# Reading an antibody interface, side chain by side chain

Let's begin with the surface our antibody covers: a mostly helical patch, edged by loops, on the N-terminal domain of a molybdenum-binding protein from Coriobacteriia. It offers charged side chains, some hydrophobic surface and exposed backbone.

Here is the target: MSELANLKPTIRLSIMNPDSESGSLFGRGIANLCLGVRETGSLNASAKGMGMAYSKAWRIVKDTEAALGIQLLDRDGAHGSTLTEAGDKLLDAYVAIDKKLQEDAEKEFARILG

And here is the starting antibody Fv: VH: QVQLQESGPGLVKPSETLSLTCTVSGFIDGYSFYHWVRQAPGKGLEWLGVIPYLTNAAYNTPFTSRLTISVDTSKNQFSLKLSSVTAADTAVYYCARTDSSRNTHWGQGTLVTVSS VL: EIVLTQSPDFQSVTPKEKVTITCRASQSVGRSLHWYQQKPDQSPKLLIKHASTLISGIPSRFSGSGSGTDFTLTINSLEAEDAATYYCQQSYDFRTTFGQGTKLEIK

Predicted starting complex, target first:
Amino acid sequence: MSELANLKPTIRLSIMNPDSESGSLFGRGIANLCLGVRETGSLNASAKGMGMAYSKAWRIVKDTEAALGIQLLDRDGAHGSTLTEAGDKLLDAYVAIDKKLQEDAEKEFARILG
Amino acid sequence: QVQLQESGPGLVKPSETLSLTCTVSGFIDGYSFYHWVRQAPGKGLEWLGVIPYLTNAAYNTPFTSRLTISVDTSKNQFSLKLSSVTAADTAVYYCARTDSSRNTHWGQGTLVTVSS
Amino acid sequence: EIVLTQSPDFQSVTPKEKVTITCRASQSVGRSLHWYQQKPDQSPKLLIKHASTLISGIPSRFSGSGSGTDFTLTINSLEAEDAATYYCQQSYDFRTTFGQGTKLEIK
Repeated sequence: MSELANLKPTIRLSIMNPDSESGSLFGRGIANLCLGVRETGSLNASAKGMGMAYSKAWRIVKDTEAALGIQLLDRDGAHGSTLTEAGDKLLDAYVAIDKKLQEDAEKEFARILG
Repeated sequence: QVQLQESGPGLVKPSETLSLTCTVSGFIDGYSFYHWVRQAPGKGLEWLGVIPYLTNAAYNTPFTSRLTISVDTSKNQFSLKLSSVTAADTAVYYCARTDSSRNTHWGQGTLVTVSS
Repeated sequence: EIVLTQSPDFQSVTPKEKVTITCRASQSVGRSLHWYQQKPDQSPKLLIKHASTLISGIPSRFSGSGSGTDFTLTINSLEAEDAATYYCQQSYDFRTTFGQGTKLEIK
């Protein structure tokens, strides 16, 4: 009867460019790197906060930018540790949509099973 | 608006473990930083540690051997354990949350006294 | 570790005057420097984020400036309710730190 009562849905949002041949997506990993850059002003610090090598973090950023056709970070010398305007907007959209989807999934799950 | 509330014993004996819990209204989300900060009577703010994005905690260097911060997302709580306390650990303990837009909200704080 | 040094530690100021509080970082923190106000028996309150961005609901007499290692909080035309202790905080590293505080009193 209540064997489903302890279950909760989870959502994994990814944003893609449908014209891209790359498999790279804007998902939770790149979103967290961008949040760390927003907080610290440094991709290196963001990578360290995620337990990730800096070279790996940079490759993820480059691959995602190439797949999306959008520059996410400012890479001009001293500014290579800040989000671009497009990066800021995409990050805010990702976080807002992911939160709403999770909330709605939990409500709908409860409604359908209740 | 997110609300944070500290809870735990207000009195702890020397050499024992101080244990506090912060309850977050709504959800503990994976896009925020969750901090513990303390303030000894008449002193300034001292950062203790953080859990960024529901990942591994990072600690202020003097506390790395005594401090554990953990999260329980099912209860919307994150916790602090500080072992081997002395009178120097008497302070008001705050939990705080920095959201994805860099807005910071604080709990009201709880006084913990370390005394025989 | 990034050390933040505030100046002065304490200041007694006449109402309506301009107050300047400084925060100096031991290494560059870019613009990842934030200011808090703490009134007696209250939790800290964020005033300014990222050196100069005023938080919604904070009076416009508060402003912030600086980047790198030198930062300033300015209070124009001080009001009695501004009596508090002020802290800077850096977030350039996830291991954040606070300045030692500046206590502001109104004469």

HC and LC mark the antibody's heavy and light chains, each numbered sequentially. Every structure and outcome we discuss is a model's prediction, untested by experiment.

At the start, HC Y31 lies against target R28, L35, Y94, V95, D98 and K99, while loops from both chains gather around target R38, E39 and T40. Each design is compared with its parent, the best design up to that point.

## 1. HC positions 100 and 102

We start in CDR-H3, with S to K at position 100 and R to I at position 102. The serine's backbone hydrogen-bonds to target R38, and the arginine forms a salt bridge with target E39.

The predicted effect is strongly negative, and the model cannot place the antibody reliably. Isoleucine cannot pair with glutamate, and lysine may repel target R38, but we cannot divide the blame.

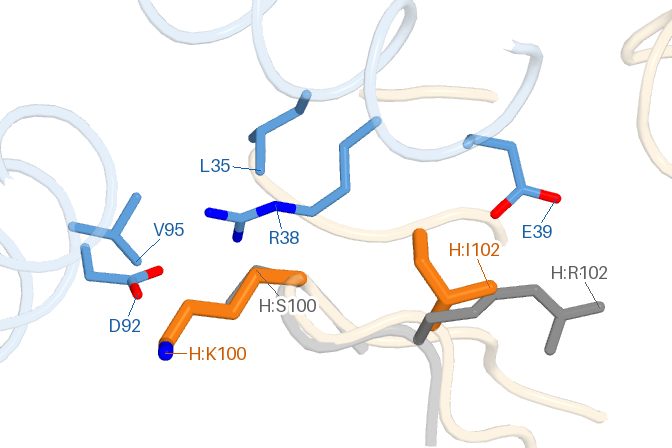
HC S to K at position 100 and R to I at position 102 near target R38 and E39, with old side chains gray, new ones orange and target residues blue. Each close-up shows one of several predicted models, with close polar atoms joined by dashes; some don't hold up in repeat predictions, and the text doesn't count them.

## 2. LC position 93

Next comes D to S at position 93 in CDR-L3, where the aspartate only grazes target T40.

The predicted effect is neutral, so the parent stays. Serine finds no lasting contact, which suggests that this position contributes little.

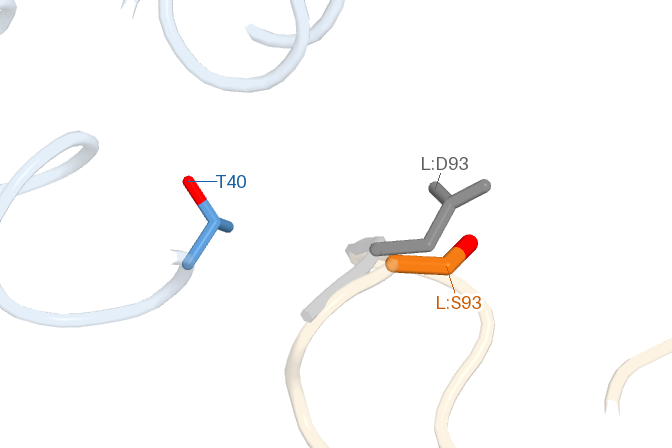
LC D to S at position 93, beside target T40.

## 3. HC position 33

In CDR-H1, take F to H at position 33. The phenylalanine rests against target E39.

By the model, binding is about as likely as before, and we keep phenylalanine. Histidine rests on the same glutamate, so either flat ring seems to serve.

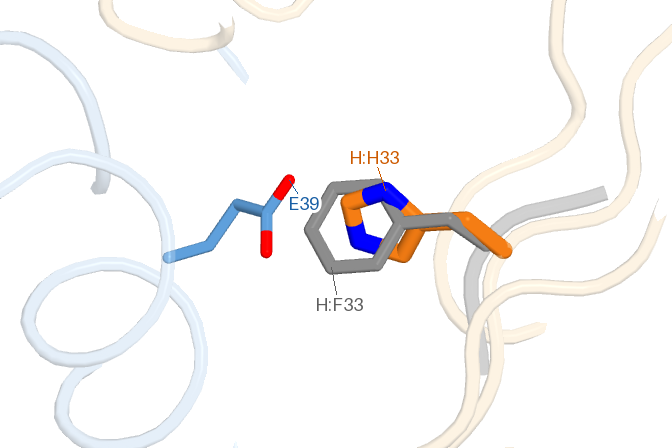
HC F to H at position 33, with target E39.

## 4. HC position 31 and LC position 91

This design pairs Y to R at HC position 31 with S to Y at LC position 91. The original tyrosine spans the patch around target L35 and V95 and hydrogen-bonds to target D98. The serine hydrogen-bonds to the backbone of target E39.

The pair is far less likely to bind, by the model, and no trustworthy arrangement of the complex emerges. Arginine may be a poor substitute for a well-packed ring, or the new tyrosine may crowd a tight spot. Either could be enough.

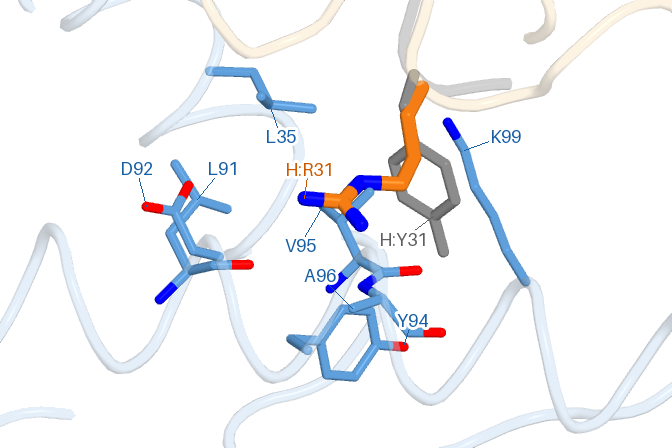
HC Y to R at position 31, overlaid on the parent's pose, among target residues including L35, Y94, V95 and K99.

## 5. LC position 92

Now consider Y to R at position 92 in CDR-L3, where the tyrosine leans on target S42.

Here the predicted effect is positive, and this becomes the parent. Arginine hydrogen-bonds to the backbone of target T40 and G41. A flexible side chain may fit this turn more comfortably than a bulky ring.

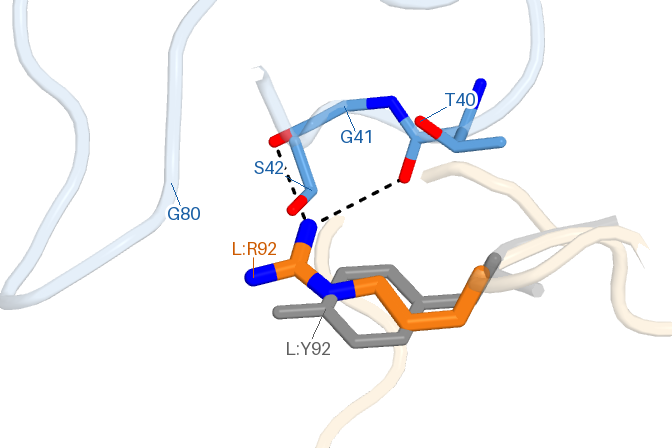
LC Y to R at position 92, by target T40, G41 and S42.

## 6. HC position 101

Back in CDR-H3, we have S to R at position 101. The serine has no consistent partner on the target.

The model finds this design more likely to bind, so we carry it forward. Arginine reaches target D92 and forms a salt bridge, apparently spanning a gap that serine is too short to cross.

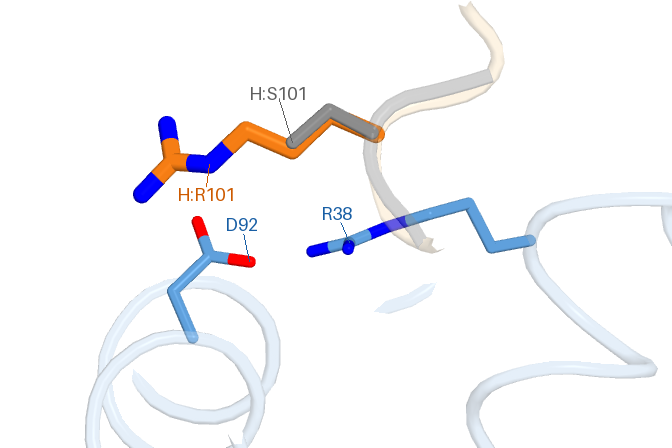
HC S to R at position 101, with target R38 and D92.

## 7. HC position 58

What about A to F at position 58? This CDR-H2 alanine makes no regular contact with the target.

The prediction hardly moves, and alanine stays. The ring does settle against target G49, so an added contact need not bring an advantage.

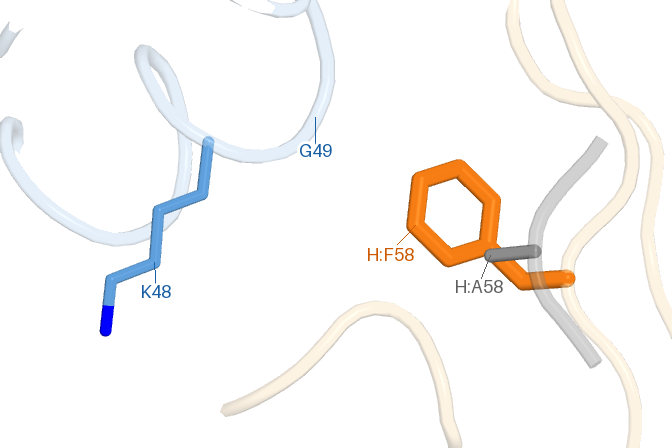
HC A to F at position 58, near target K48 and G49.

## 8. HC position 102

The mutation here is R to G at position 102. The arginine lies along target E39 and pairs with its charge.

The predicted effect is large and negative. Glycine scarcely reaches the glutamate, HC R101 loses its packing against target D92, and LC F94 parts from target G36. Plausibly, glycine both deprives the glutamate of a partner and loosens the loop.

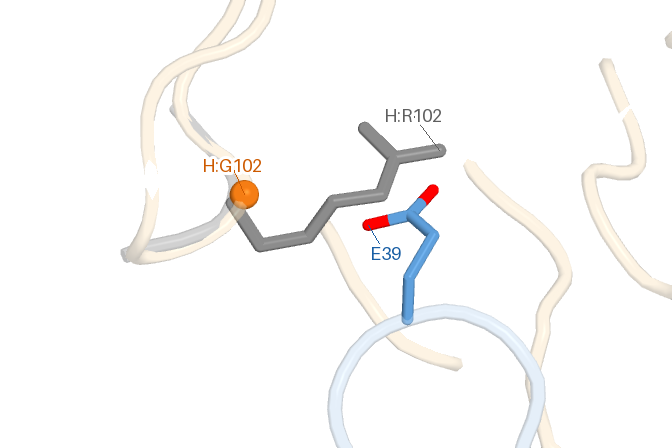
HC R to G at position 102, opposite target E39.

## 9. HC position 52

We move to P to I at position 52 in CDR-H2, where proline just brushes target G49.

Binding becomes more likely, by the model, and we have a new parent. Isoleucine sits against that glycine, while HC Y53 and HC N56 gain hydrogen bonds to the backbone of target N32 and G49, respectively. LC F94 loses its contact with target G36. Replacing proline may let the whole loop settle more snugly.

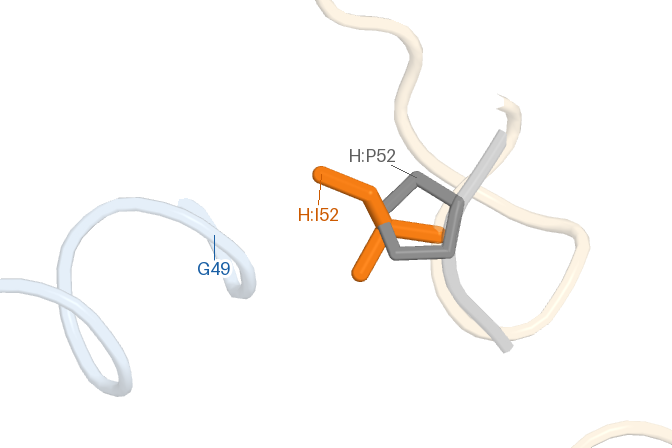
HC P to I at position 52, next to target G49.

## 10. HC position 102

Now take R to S at position 102, again replacing the salt-bridge partner of target E39.

The predicted effect is negligible, and the parent keeps arginine. Serine hydrogen-bonds to the glutamate, and LC S91 gains a hydrogen bond to it too. Meanwhile LC R92 meets target S42, and HC R101 comes close to the like charge of target R38. Hydrogen bonds can apparently stand in for the salt bridge.

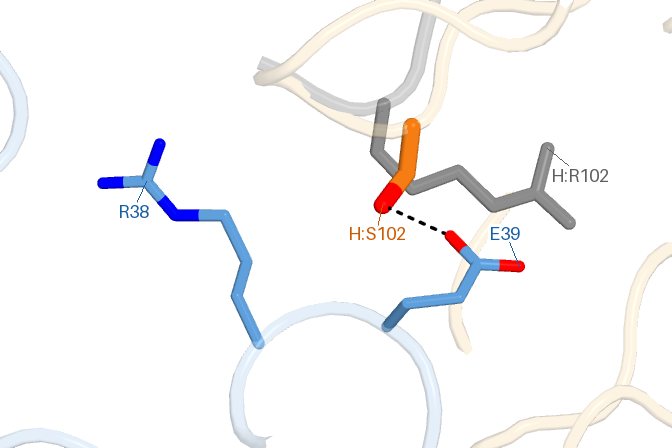
HC R to S at position 102, with target R38 and E39.

## 11. LC position 92

This design makes R to A at position 92, where arginine hydrogen-bonds to the backbone of target T40 and G41.

It is about as likely to bind as its parent, by the model, so arginine remains. Alanine only skims target T40 and A45. Those hydrogen bonds therefore look dispensable, and the gain in design 5 may owe more to removing tyrosine.

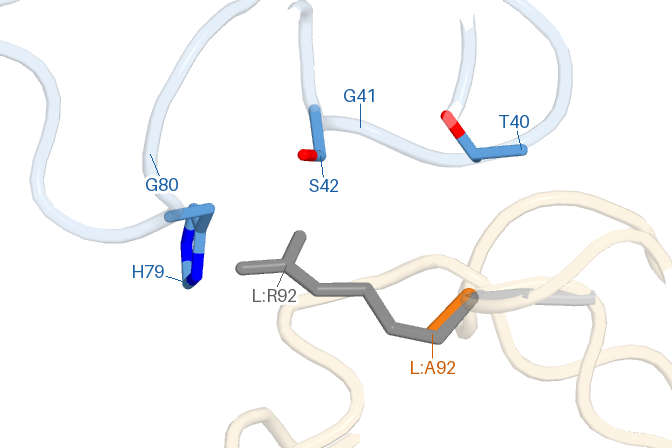
LC R to A at position 92, near target T40, G41, S42 and H79.

## 12. HC position 102

Consider R to L at position 102, where arginine supplies both packing and a charge partner for target E39.

This time the predicted effect is negative. Leucine presses against target R38 and E39, but its side chain cannot hydrogen-bond. Although the parents differ, the variants here fit one reading: the glutamate wants a polar partner, which arginine and serine supply and glycine, leucine and isoleucine do not.

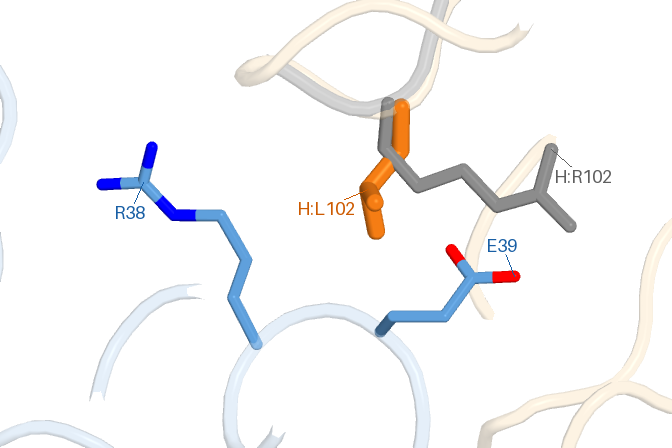
HC R to L at position 102, beside target R38 and E39.

## 13. HC position 52

Next is I to L at position 52, changing the branching of the side chain that covers target G49.

The model sees essentially no difference, and isoleucine stays. Leucine covers the same glycine, though HC D29 loses packing against target K99, and HC Y53 lets go of target L35 and the backbone of target G36. Either aliphatic shape seems adequate.

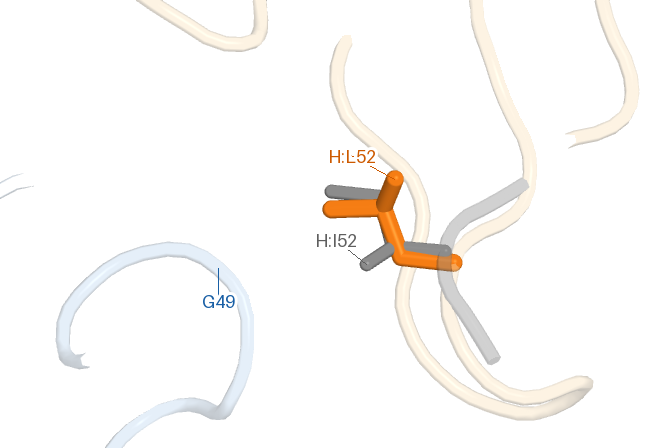
HC I to L at position 52, with target G49.

## 14. HC position 30

In CDR-H1 we have G to D at position 30. The glycine's backbone hydrogen-bonds to target R28.

The predicted effect is neutral, leaving the parent unchanged. Aspartate forms a salt bridge with that same arginine, perhaps just trading one polar interaction for another of similar worth.

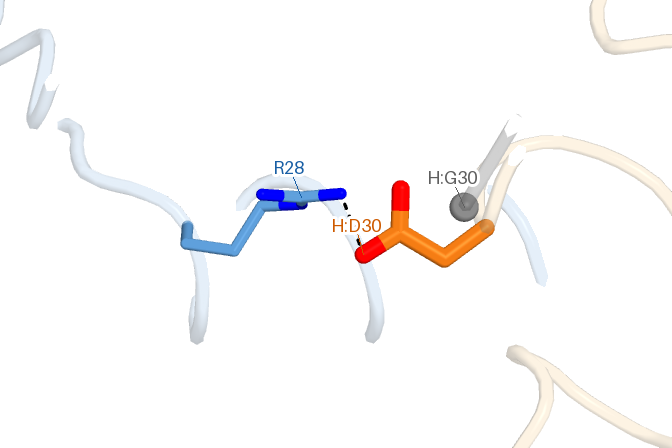
HC G to D at position 30, by target R28.

## 15. HC positions 58 and 97

Here A to F at position 58 comes with R to S at position 97. The alanine has no stable target contact, and the arginine, in CDR-H3, sits near target K99.

Together their predicted effect is positive, and both are kept. Phenylalanine lies against target G49, serine makes no lasting contact, and HC Y53 gives up its contacts with target L35 and G36. Since phenylalanine alone is neutral in design 7, relief of repulsion between HC R97 and target K99 is a reasonable guess. But that parent is different, and the serine mutation is never tested alone.

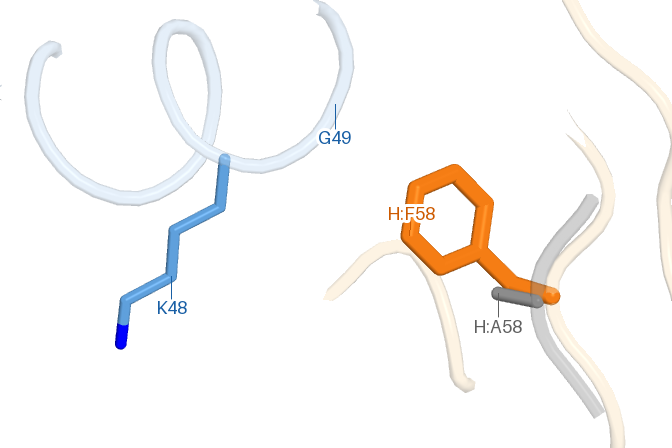
HC A to F at position 58, alongside target K48 and G49.

## What this target wants

Design 15 is the best overall and, by the model, far more likely to bind than the start. It carries HC I52, F58, S97 and R101, together with LC R92.

Its sequence is: VH: QVQLQESGPGLVKPSETLSLTCTVSGFIDGYSFYHWVRQAPGKGLEWLGVIIYLTNAFYNTPFTSRLTISVDTSKNQFSLKLSSVTAADTAVYYCASTDSRRNTHWGQGTLVTVSS VL: EIVLTQSPDFQSVTPKEKVTITCRASQSVGRSLHWYQQKPDQSPKLLIKHASTLISGIPSRFSGSGSGTDFTLTINSLEAEDAATYYCQQSRDFRTTFGQGTKLEIK

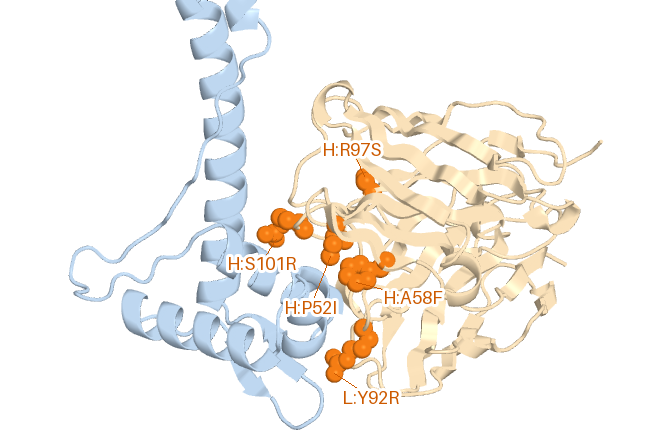
The whole final complex, with the target pale blue, the antibody pale orange and side chains that differ from the start as orange spheres.

The predictions favor keeping the aromatic HC Y31 across the helical patch, with HC D29 pairing with target K99 nearby. LC S32, H50 and S91 hold the backbone of target R38 through T40, although none of these antibody residues is tested alone.

They also favor a hydrogen-bond donor at HC 102 for target E39, a long positive side chain at HC 101 for target D92, and a branched aliphatic one at HC 52 over target G49. Phenylalanine at HC 58 and serine at HC 97 are favored as a pair. HC 33 accepts either ring tried, and LC 92 accepts arginine or alanine.

Finally, the predictions argue against glycine or a hydrophobic side chain at HC 102, proline at HC 52, tyrosine at LC 92, and arginine at HC 31 combined with tyrosine at LC 91. A positive charge close to target K99 is probably best avoided too.